The target is tRNA sulfurtransferase from an unclassified member of the Porticoccaceae, possibly a single domain of it.

Target sequence: MASIETITQPQAEDIILDIRHPDETEQRPLIWTGNKIICLPFFQIVKHVNELDRRQSYLLYCEKGIMSRLHADSMQKSGFEKIAVFIPLP

The starting binder is an antibody Fv, with residues numbered sequentially along the heavy (H:) and light (L:) chains: VH: EVKLEESGGGLVQAGGSMKLSCVASGFTFSDAIMNWVRQSPEKGLEWVAEISNSIFSYATHYAESVKGRFSISRDDSRSTVYLQMNNLRAEDTGIYYCTRDDAPGPYVMDYWGQGTSVTVSS VL: DIVLTQSPASLAVSPGQRATISCRPSESLNELGVNNLNWFQQKPGQPPKLLIYAASYRASGVPARFTGSGSGTDFSLNIHPMEEDDIAMYFCQQDLTPLETFGGGTKLEIK

Every structure and every effect on binding described here is a plausible estimate from a prediction model, not something measured in a laboratory.

## Step 1: L:N30F/N36S

Two replacements arrive together in the first light-chain loop, CDR-L1: Asn30 becomes Phe and Asn36 becomes Ser. The pair is predicted to be very helpful, with a large gain in affinity, and both changes are carried into the new baseline.

The direct contacts do little to explain this. L:Asn30 has no steady contact with the target, and neither does L:Phe30. L:Asn36 only grazes target Phe43, and L:Ser36 does the same. The visible change is in the heavy chain, where H:Tyr107 in CDR-H3 now lies against target Leu40 and Pro41, and its side chain hydrogen-bonds to the backbone of Cys39. In exchange, H:Ile33 loses its packing against His48, and H:Gly105 loses a backbone hydrogen bond to Gln44. Since the replacements come as a pair, neither can be credited alone.

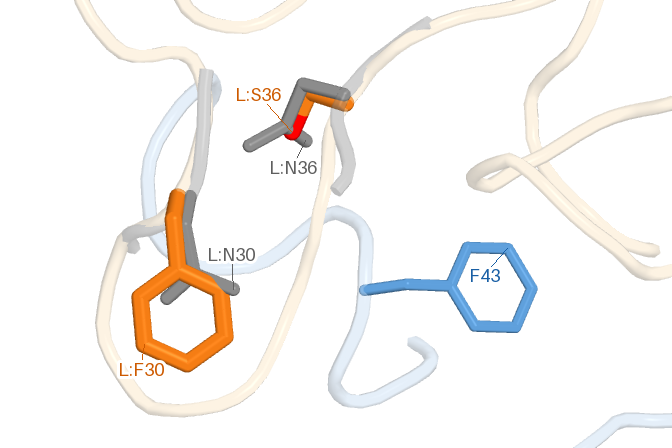
L:N30F/N36S near target Phe43, with the old side chains in gray, the new ones in orange and the target's residues in blue. Dashes in these pictures mark polar contacts in a single prediction; the text follows the consensus of the predictions, so the two can differ.

## Step 2: L:Y53D

Tyr53 sits in the light-chain framework, beside CDR-L2, and here it becomes Asp. The replacement is predicted to be strongly harmful, so the baseline keeps its Tyr.

L:Tyr53 does two jobs: it hydrogen-bonds to target His21 and rests its ring against Phe43. In the model, L:Asp53 still hydrogen-bonds to His21 but loses the contact with Phe43. A likely reason for the drop is that a small, charged side chain cannot replace an aromatic ring beside a Phe. Several contacts appear elsewhere, including L:Asp95 against Lys47 and H:Ile33 against His48, but they don't rescue the prediction.

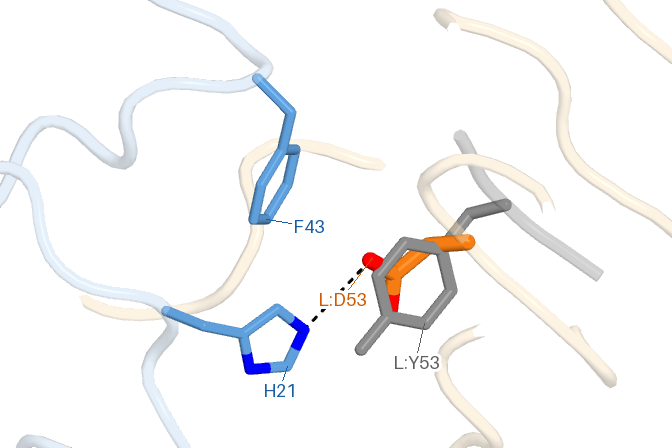
L:Y53D beside target His21 and Phe43.

## Step 3: L:Y53N

The same position now receives Asn, which is about the size of Asp but uncharged. This version is expected to reduce affinity, though less severely than Asp does, and it is not kept.

L:Asn53 loses the hydrogen bond to His21 and makes only slight contact with Phe43. H:Tyr107 also lets go of Cys39, Leu40 and Pro41 in this model. Losing the aromatic ring probably hurts here too. Even so, the contacts don't explain why Asn fares better than Asp, which keeps the His21 hydrogen bond.

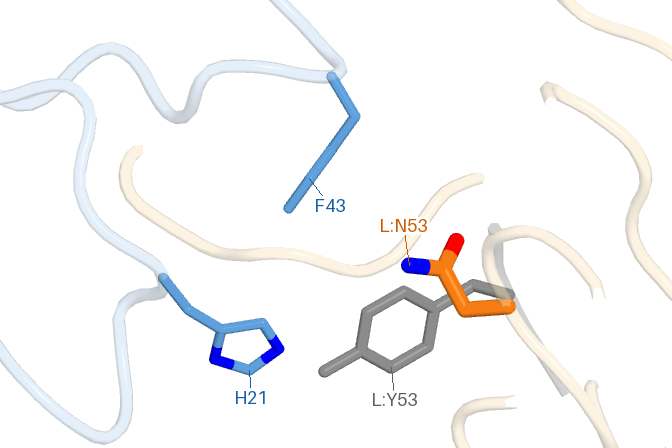
L:Y53N beside target His21 and Phe43.

## Step 4: H:G105E

Attention moves to CDR-H3, where Gly105 lies near target Pro22 and Pro41. Replacing it with Glu is predicted to be harmful, and the baseline stays as it was.

H:Gly105 has only faint contact with the two prolines. H:Glu105 is much larger, yet it merely brushes Pro22, while the neighboring H:Tyr107 loses its packing against Leu40. One plausible reading is that the added charge finds no partner, since proline offers it neither an opposite charge nor a polar side chain.

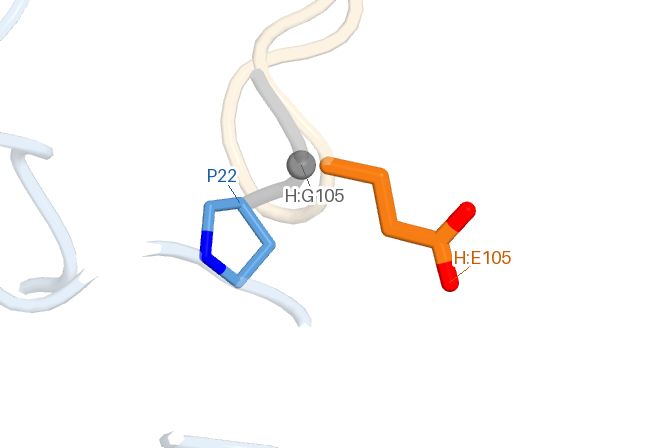
H:G105E near target Pro22.

## Step 5: L:Y53F

Back at light-chain position 53, Tyr becomes Phe, which keeps the ring and removes only the hydroxyl. The expected loss of affinity is large, and Tyr stays in the baseline.

L:Phe53 still packs against target Phe43, but the hydrogen bond to His21 is gone. H:Tyr107 again loses its contacts with Cys39, Leu40 and Pro41. The ring alone therefore seems not to be enough, and the polar hydroxyl probably matters as well. Asp keeps the hydrogen bond without the ring, Phe keeps the ring without the hydrogen bond, and both are predicted to do very badly.

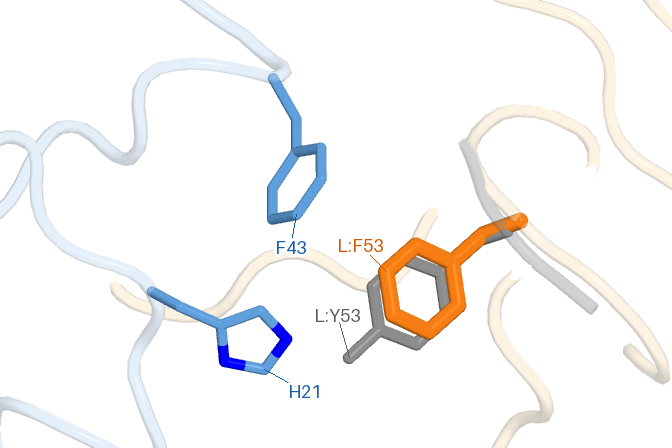
L:Y53F beside target His21 and Phe43.

## Step 6: H:G105L

Heavy-chain position 105 is tried again, this time with Leu, an uncharged and greasy side chain. It too is predicted to be harmful, and Gly remains.

H:Leu105 makes only light contact with Pro22 and Phe43, and L:Pro98 loses its packing against Lys47. Charge cannot be the whole story at this position, because a hydrophobic side chain also fails to find a firm contact. Both results would fit a spot where added bulk is poorly accommodated, though that remains an inference.

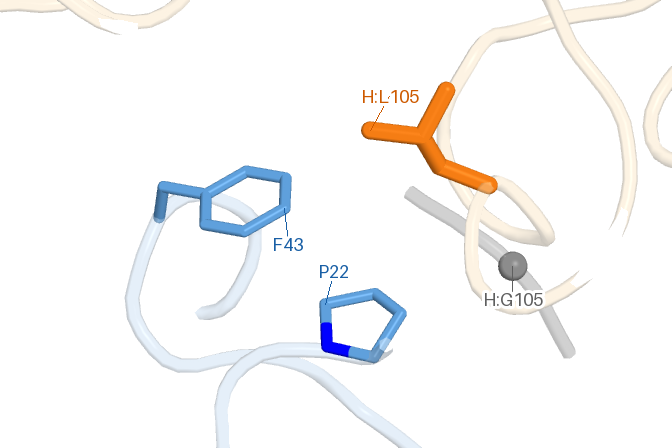
H:G105L near target Pro22 and Phe43.

## Step 7: H:I33V

Ile33, in CDR-H1, becomes Val, which is one carbon smaller. This replacement is predicted to be helpful, a clear gain though not a dramatic one, and Val33 joins the baseline.

The contacts don't account for it. H:Ile33 has only a glancing contact with target His48, and H:Val33 has no steady contact at all. H:Pro104 even loses its packing against Cys39. The benefit may lie within the antibody itself, but nothing in the interface shows that.

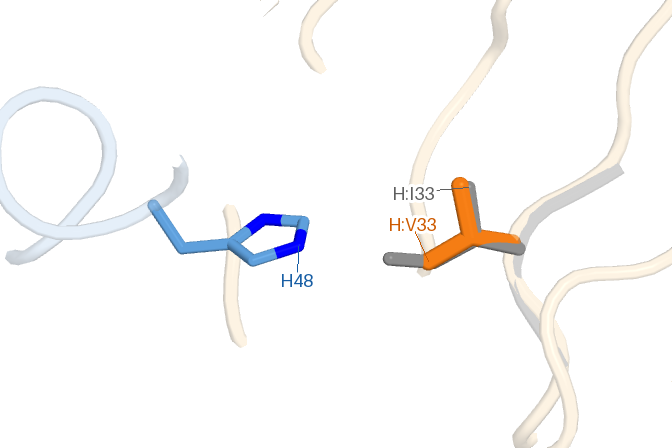
H:I33V near target His48.

## Step 8: H:P104S

In CDR-H3, Pro104 becomes Ser, trading a rigid, nonpolar residue for a small polar one. The result is expected to reduce affinity, and Pro104 is retained.

H:Pro104 lightly touches target Cys39, whereas H:Ser104 lightly touches Pro22 instead. The larger changes are next door: H:Pro106 loses its packing against Pro22, and H:Tyr107 loses both its contact with Leu40 and its backbone hydrogen bond to Gln44. The polar Ser probably offers less to this largely nonpolar surface, and the nearby losses fit the same downward trend.

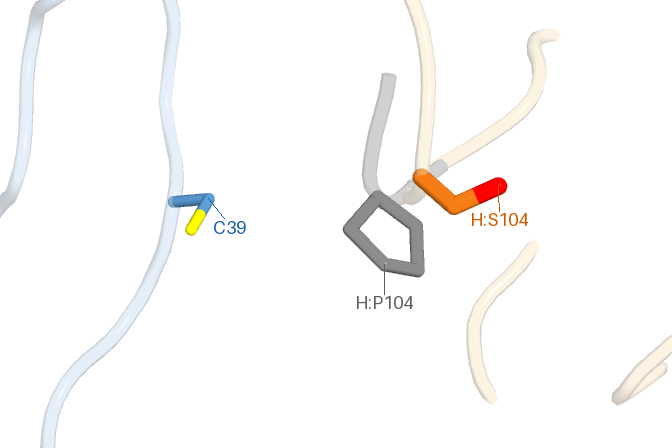
H:P104S near target Cys39.

## Step 9: L:V34Y

Val34, in CDR-L1, faces target Phe42 and Phe43, and here it becomes the much larger Tyr. The replacement is predicted to be harmless, leaving affinity about where it was, so the baseline does not change.

On contacts alone, Tyr looks like an improvement. It keeps both Phe neighbors, adds packing against Val46 and hydrogen-bonds through its side chain to the backbone of Val46. The prediction doesn't reward these additions, possibly because fitting the larger side chain carries a cost that offsets them.

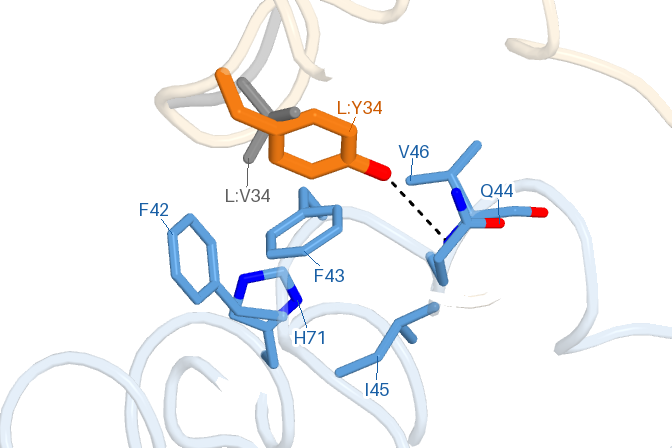
L:V34Y among target Phe42, Phe43, Gln44, Ile45, Val46 and His71.

## Step 10: L:V34A

The same position now goes the other way in size, from Val to Ala. This is expected to enhance affinity clearly, and Ala34 enters the baseline.

L:Ala34 still packs against Phe42 and Phe43, so the smaller side chain gives up neither neighbor. Other light-chain contacts appear around it: the backbone of L:Leu32 hydrogen-bonds to His71, L:Tyr53 packs against His21 as well as bonding to it, and L:Leu96 packs against Val46. A small nonpolar residue probably suits this spot because it lets the surrounding loops settle closer.

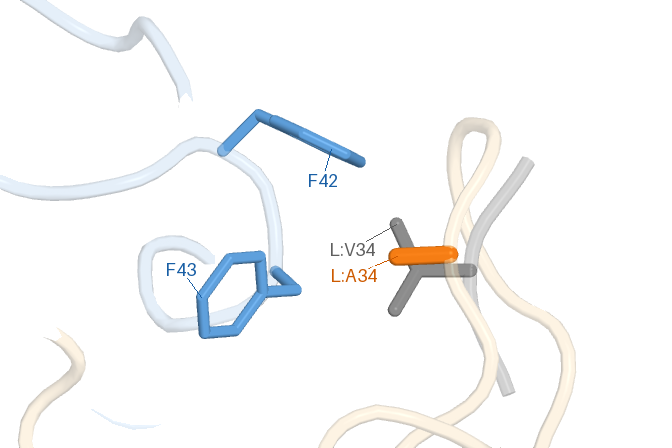
L:V34A near target Phe42 and Phe43.

## Step 11: H:P106W

Pro106, in CDR-H3, becomes Trp, the largest side chain of all. The change is predicted to be strongly harmful, and Pro106 stays.

H:Pro106 packs against target Pro22 and Phe43, and its backbone hydrogen-bonds to Gln44. H:Trp106 gives all of that up for a different set: packing against Leu40, Pro41, Gln44 and His48, plus a side-chain hydrogen bond to the backbone of Cys39. H:Tyr107 loses its hold on Pro41. The new list is longer but the prediction is far poorer, perhaps because so large a side chain displaces an arrangement that already works.

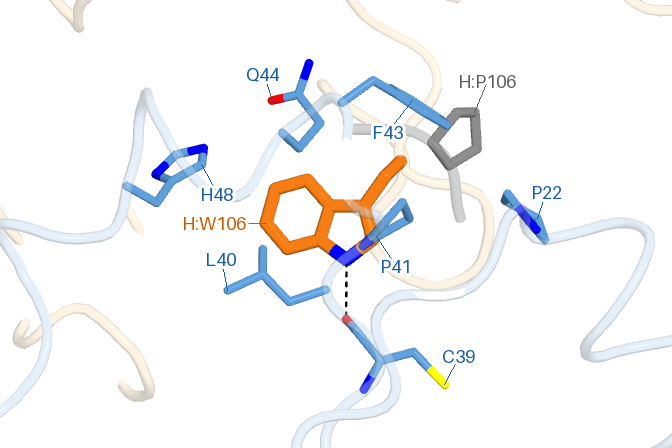
H:P106W among target Pro22, Cys39, Leu40, Pro41, Phe43, Gln44 and His48.

## Step 12: H:S30D

Ser30, in CDR-H1, becomes Asp. This replacement is predicted to be harmless, with affinity essentially unchanged, and it is not carried forward.

Neither H:Ser30 nor H:Asp30 has a steady contact with the target. A new negative charge would be expected to matter little with no target residue close by, which agrees with the flat result.

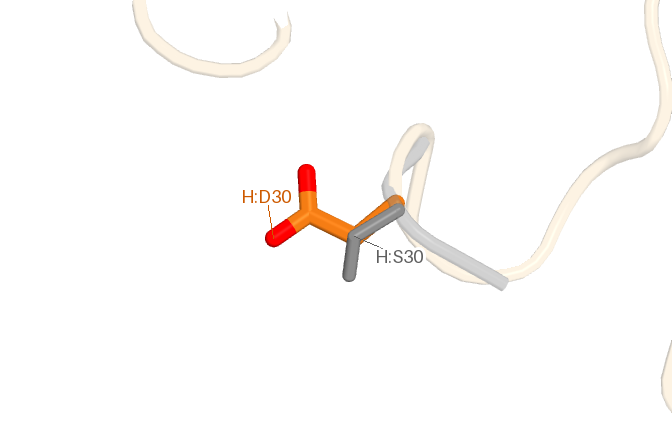
H:S30D, with no target residue close enough to be drawn.

## Step 13: L:Y53I

Light-chain position 53 returns once more, now with Ile, which is nonpolar and has no ring. It is expected to reduce affinity by a wide margin, and Tyr53 remains.

L:Ile53 keeps some packing against Phe43 but loses both the hydrogen bond and the packing with His21. H:Tyr107 also gives up Leu40, Pro41 and its backbone hydrogen bond to Gln44. New contacts from H:Ser57, H:Pro104 and H:Gly105 don't compensate. As with Phe, a purely nonpolar side chain probably falls short because it cannot hydrogen-bond to His21.

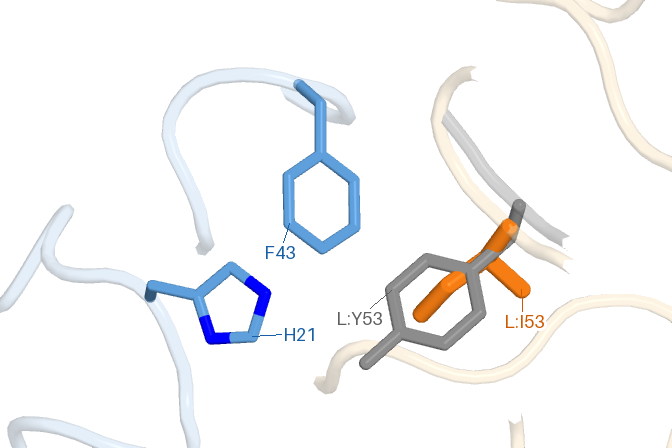
L:Y53I beside target His21 and Phe43.

## Step 14: H:G105E with L:E100D

Two replacements are made together: Gly105 in CDR-H3 becomes Glu, and Glu100 in CDR-L3 becomes Asp, which carries the same charge on a shorter side chain. The combination is predicted to be strongly harmful, and neither change is kept.

L:Asp100 preserves the salt bridge to target Lys47. H:Glu105 again makes only faint contact, with Pro22 and Pro41, while H:Pro106 loses both its packing against Pro22 and its backbone hydrogen bond to Gln44. L:Pro98 also leaves Lys47. H:G105E was already predicted to be harmful alone, in an earlier baseline, so it probably contributes. How much L:E100D adds cannot be told.

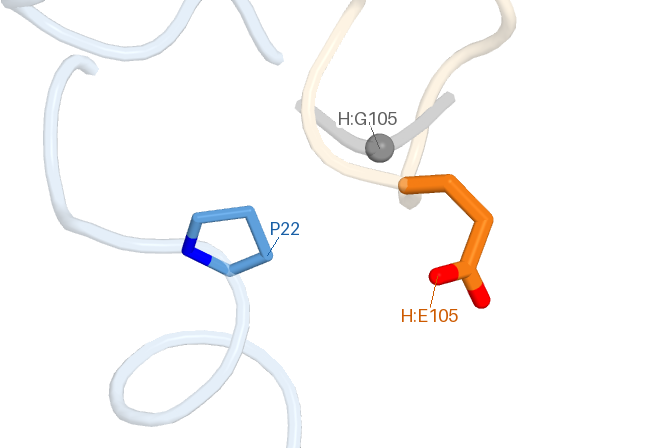
H:G105E near target Pro22, from the design that also carries L:E100D.

## Step 15: H:F56Y with L:L96T

This pair places Tyr at Phe56 in CDR-H2 and Thr at Leu96 in CDR-L3. Together they are expected to reduce affinity greatly, and the baseline is unchanged.

H:Tyr56 still packs against target His48, Glu51 and Leu52 but loses Leu40. L:Thr96 has only slight contact with Val46 and Lys47, where L:Leu96 packed firmly against Val46. L:Ser36 gains a side-chain hydrogen bond to the backbone of Phe43, without visible benefit. Both replacements add polarity where the partners lost are nonpolar, which may be the problem, but their effects cannot be separated.

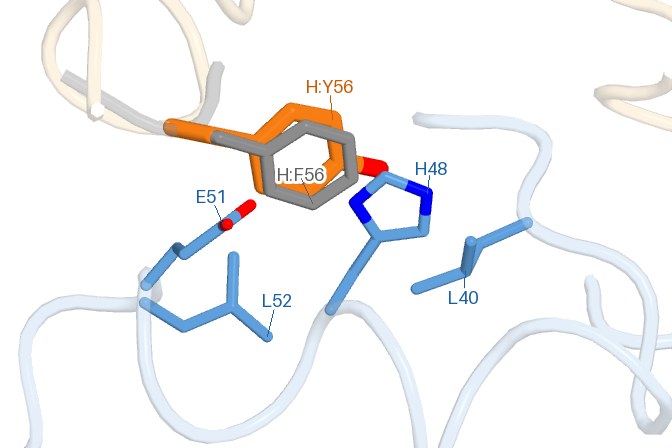
H:F56Y near target Leu40, His48, Glu51 and Leu52.

## The best design

The best design overall is the baseline set at step 10, carrying L:N30F/N36S, H:I33V and L:V34A. Its predicted affinity is far better than that of the starting antibody.

Final sequence: VH: EVKLEESGGGLVQAGGSMKLSCVASGFTFSDAVMNWVRQSPEKGLEWVAEISNSIFSYATHYAESVKGRFSISRDDSRSTVYLQMNNLRAEDTGIYYCTRDDAPGPYVMDYWGQGTSVTVSS VL: DIVLTQSPASLAVSPGQRATISCRPSESLFELGANSLNWFQQKPGQPPKLLIYAASYRASGVPARFTGSGSGTDFSLNIHPMEEDDIAMYFCQQDLTPLETFGGGTKLEIK

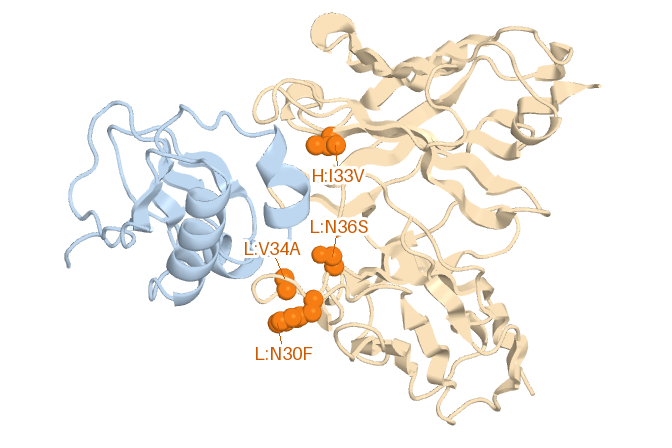
The whole final complex, with the target in pale blue, the binder in pale orange and the side chains that differ from the start shown as orange spheres.

## What this target wants from a binder

The predictions favor a binder that matches a mostly greasy surface with a few well-placed polar contacts. The clearest lesson is L:53, next to target His21 and Phe43. It needs Tyr, an aromatic ring with a hydroxyl, since Asp, Asn, Phe and Ile are all predicted to be worse.

Facing Phe42 and Phe43, L:34 favors a small nonpolar side chain: Ala beats Val, while Tyr gains nothing over Val. In CDR-H3, the predictions favor Gly at H:105 over Glu or Leu, and Pro at H:104 and H:106 over the single alternative tried at each, Ser and Trp.

Lys47 calls for acidic partners, and H:Glu50, H:Asp101 and L:Glu100 all form salt bridges with it in the final model. The first two were never varied, and L:100 only alongside another change. Nonpolar side chains at H:56 and L:96, near Leu40 and Val46, also look worth keeping, with the doubt that they were replaced only together.

Away from direct contact, H:30 tolerates a change, and H:33 favors Val over Ile for reasons the interface doesn't show. What to avoid is bulk in the tight part of CDR-H3, polar groups set against nonpolar neighbors, and the assumption that a longer list of contacts means a better binder.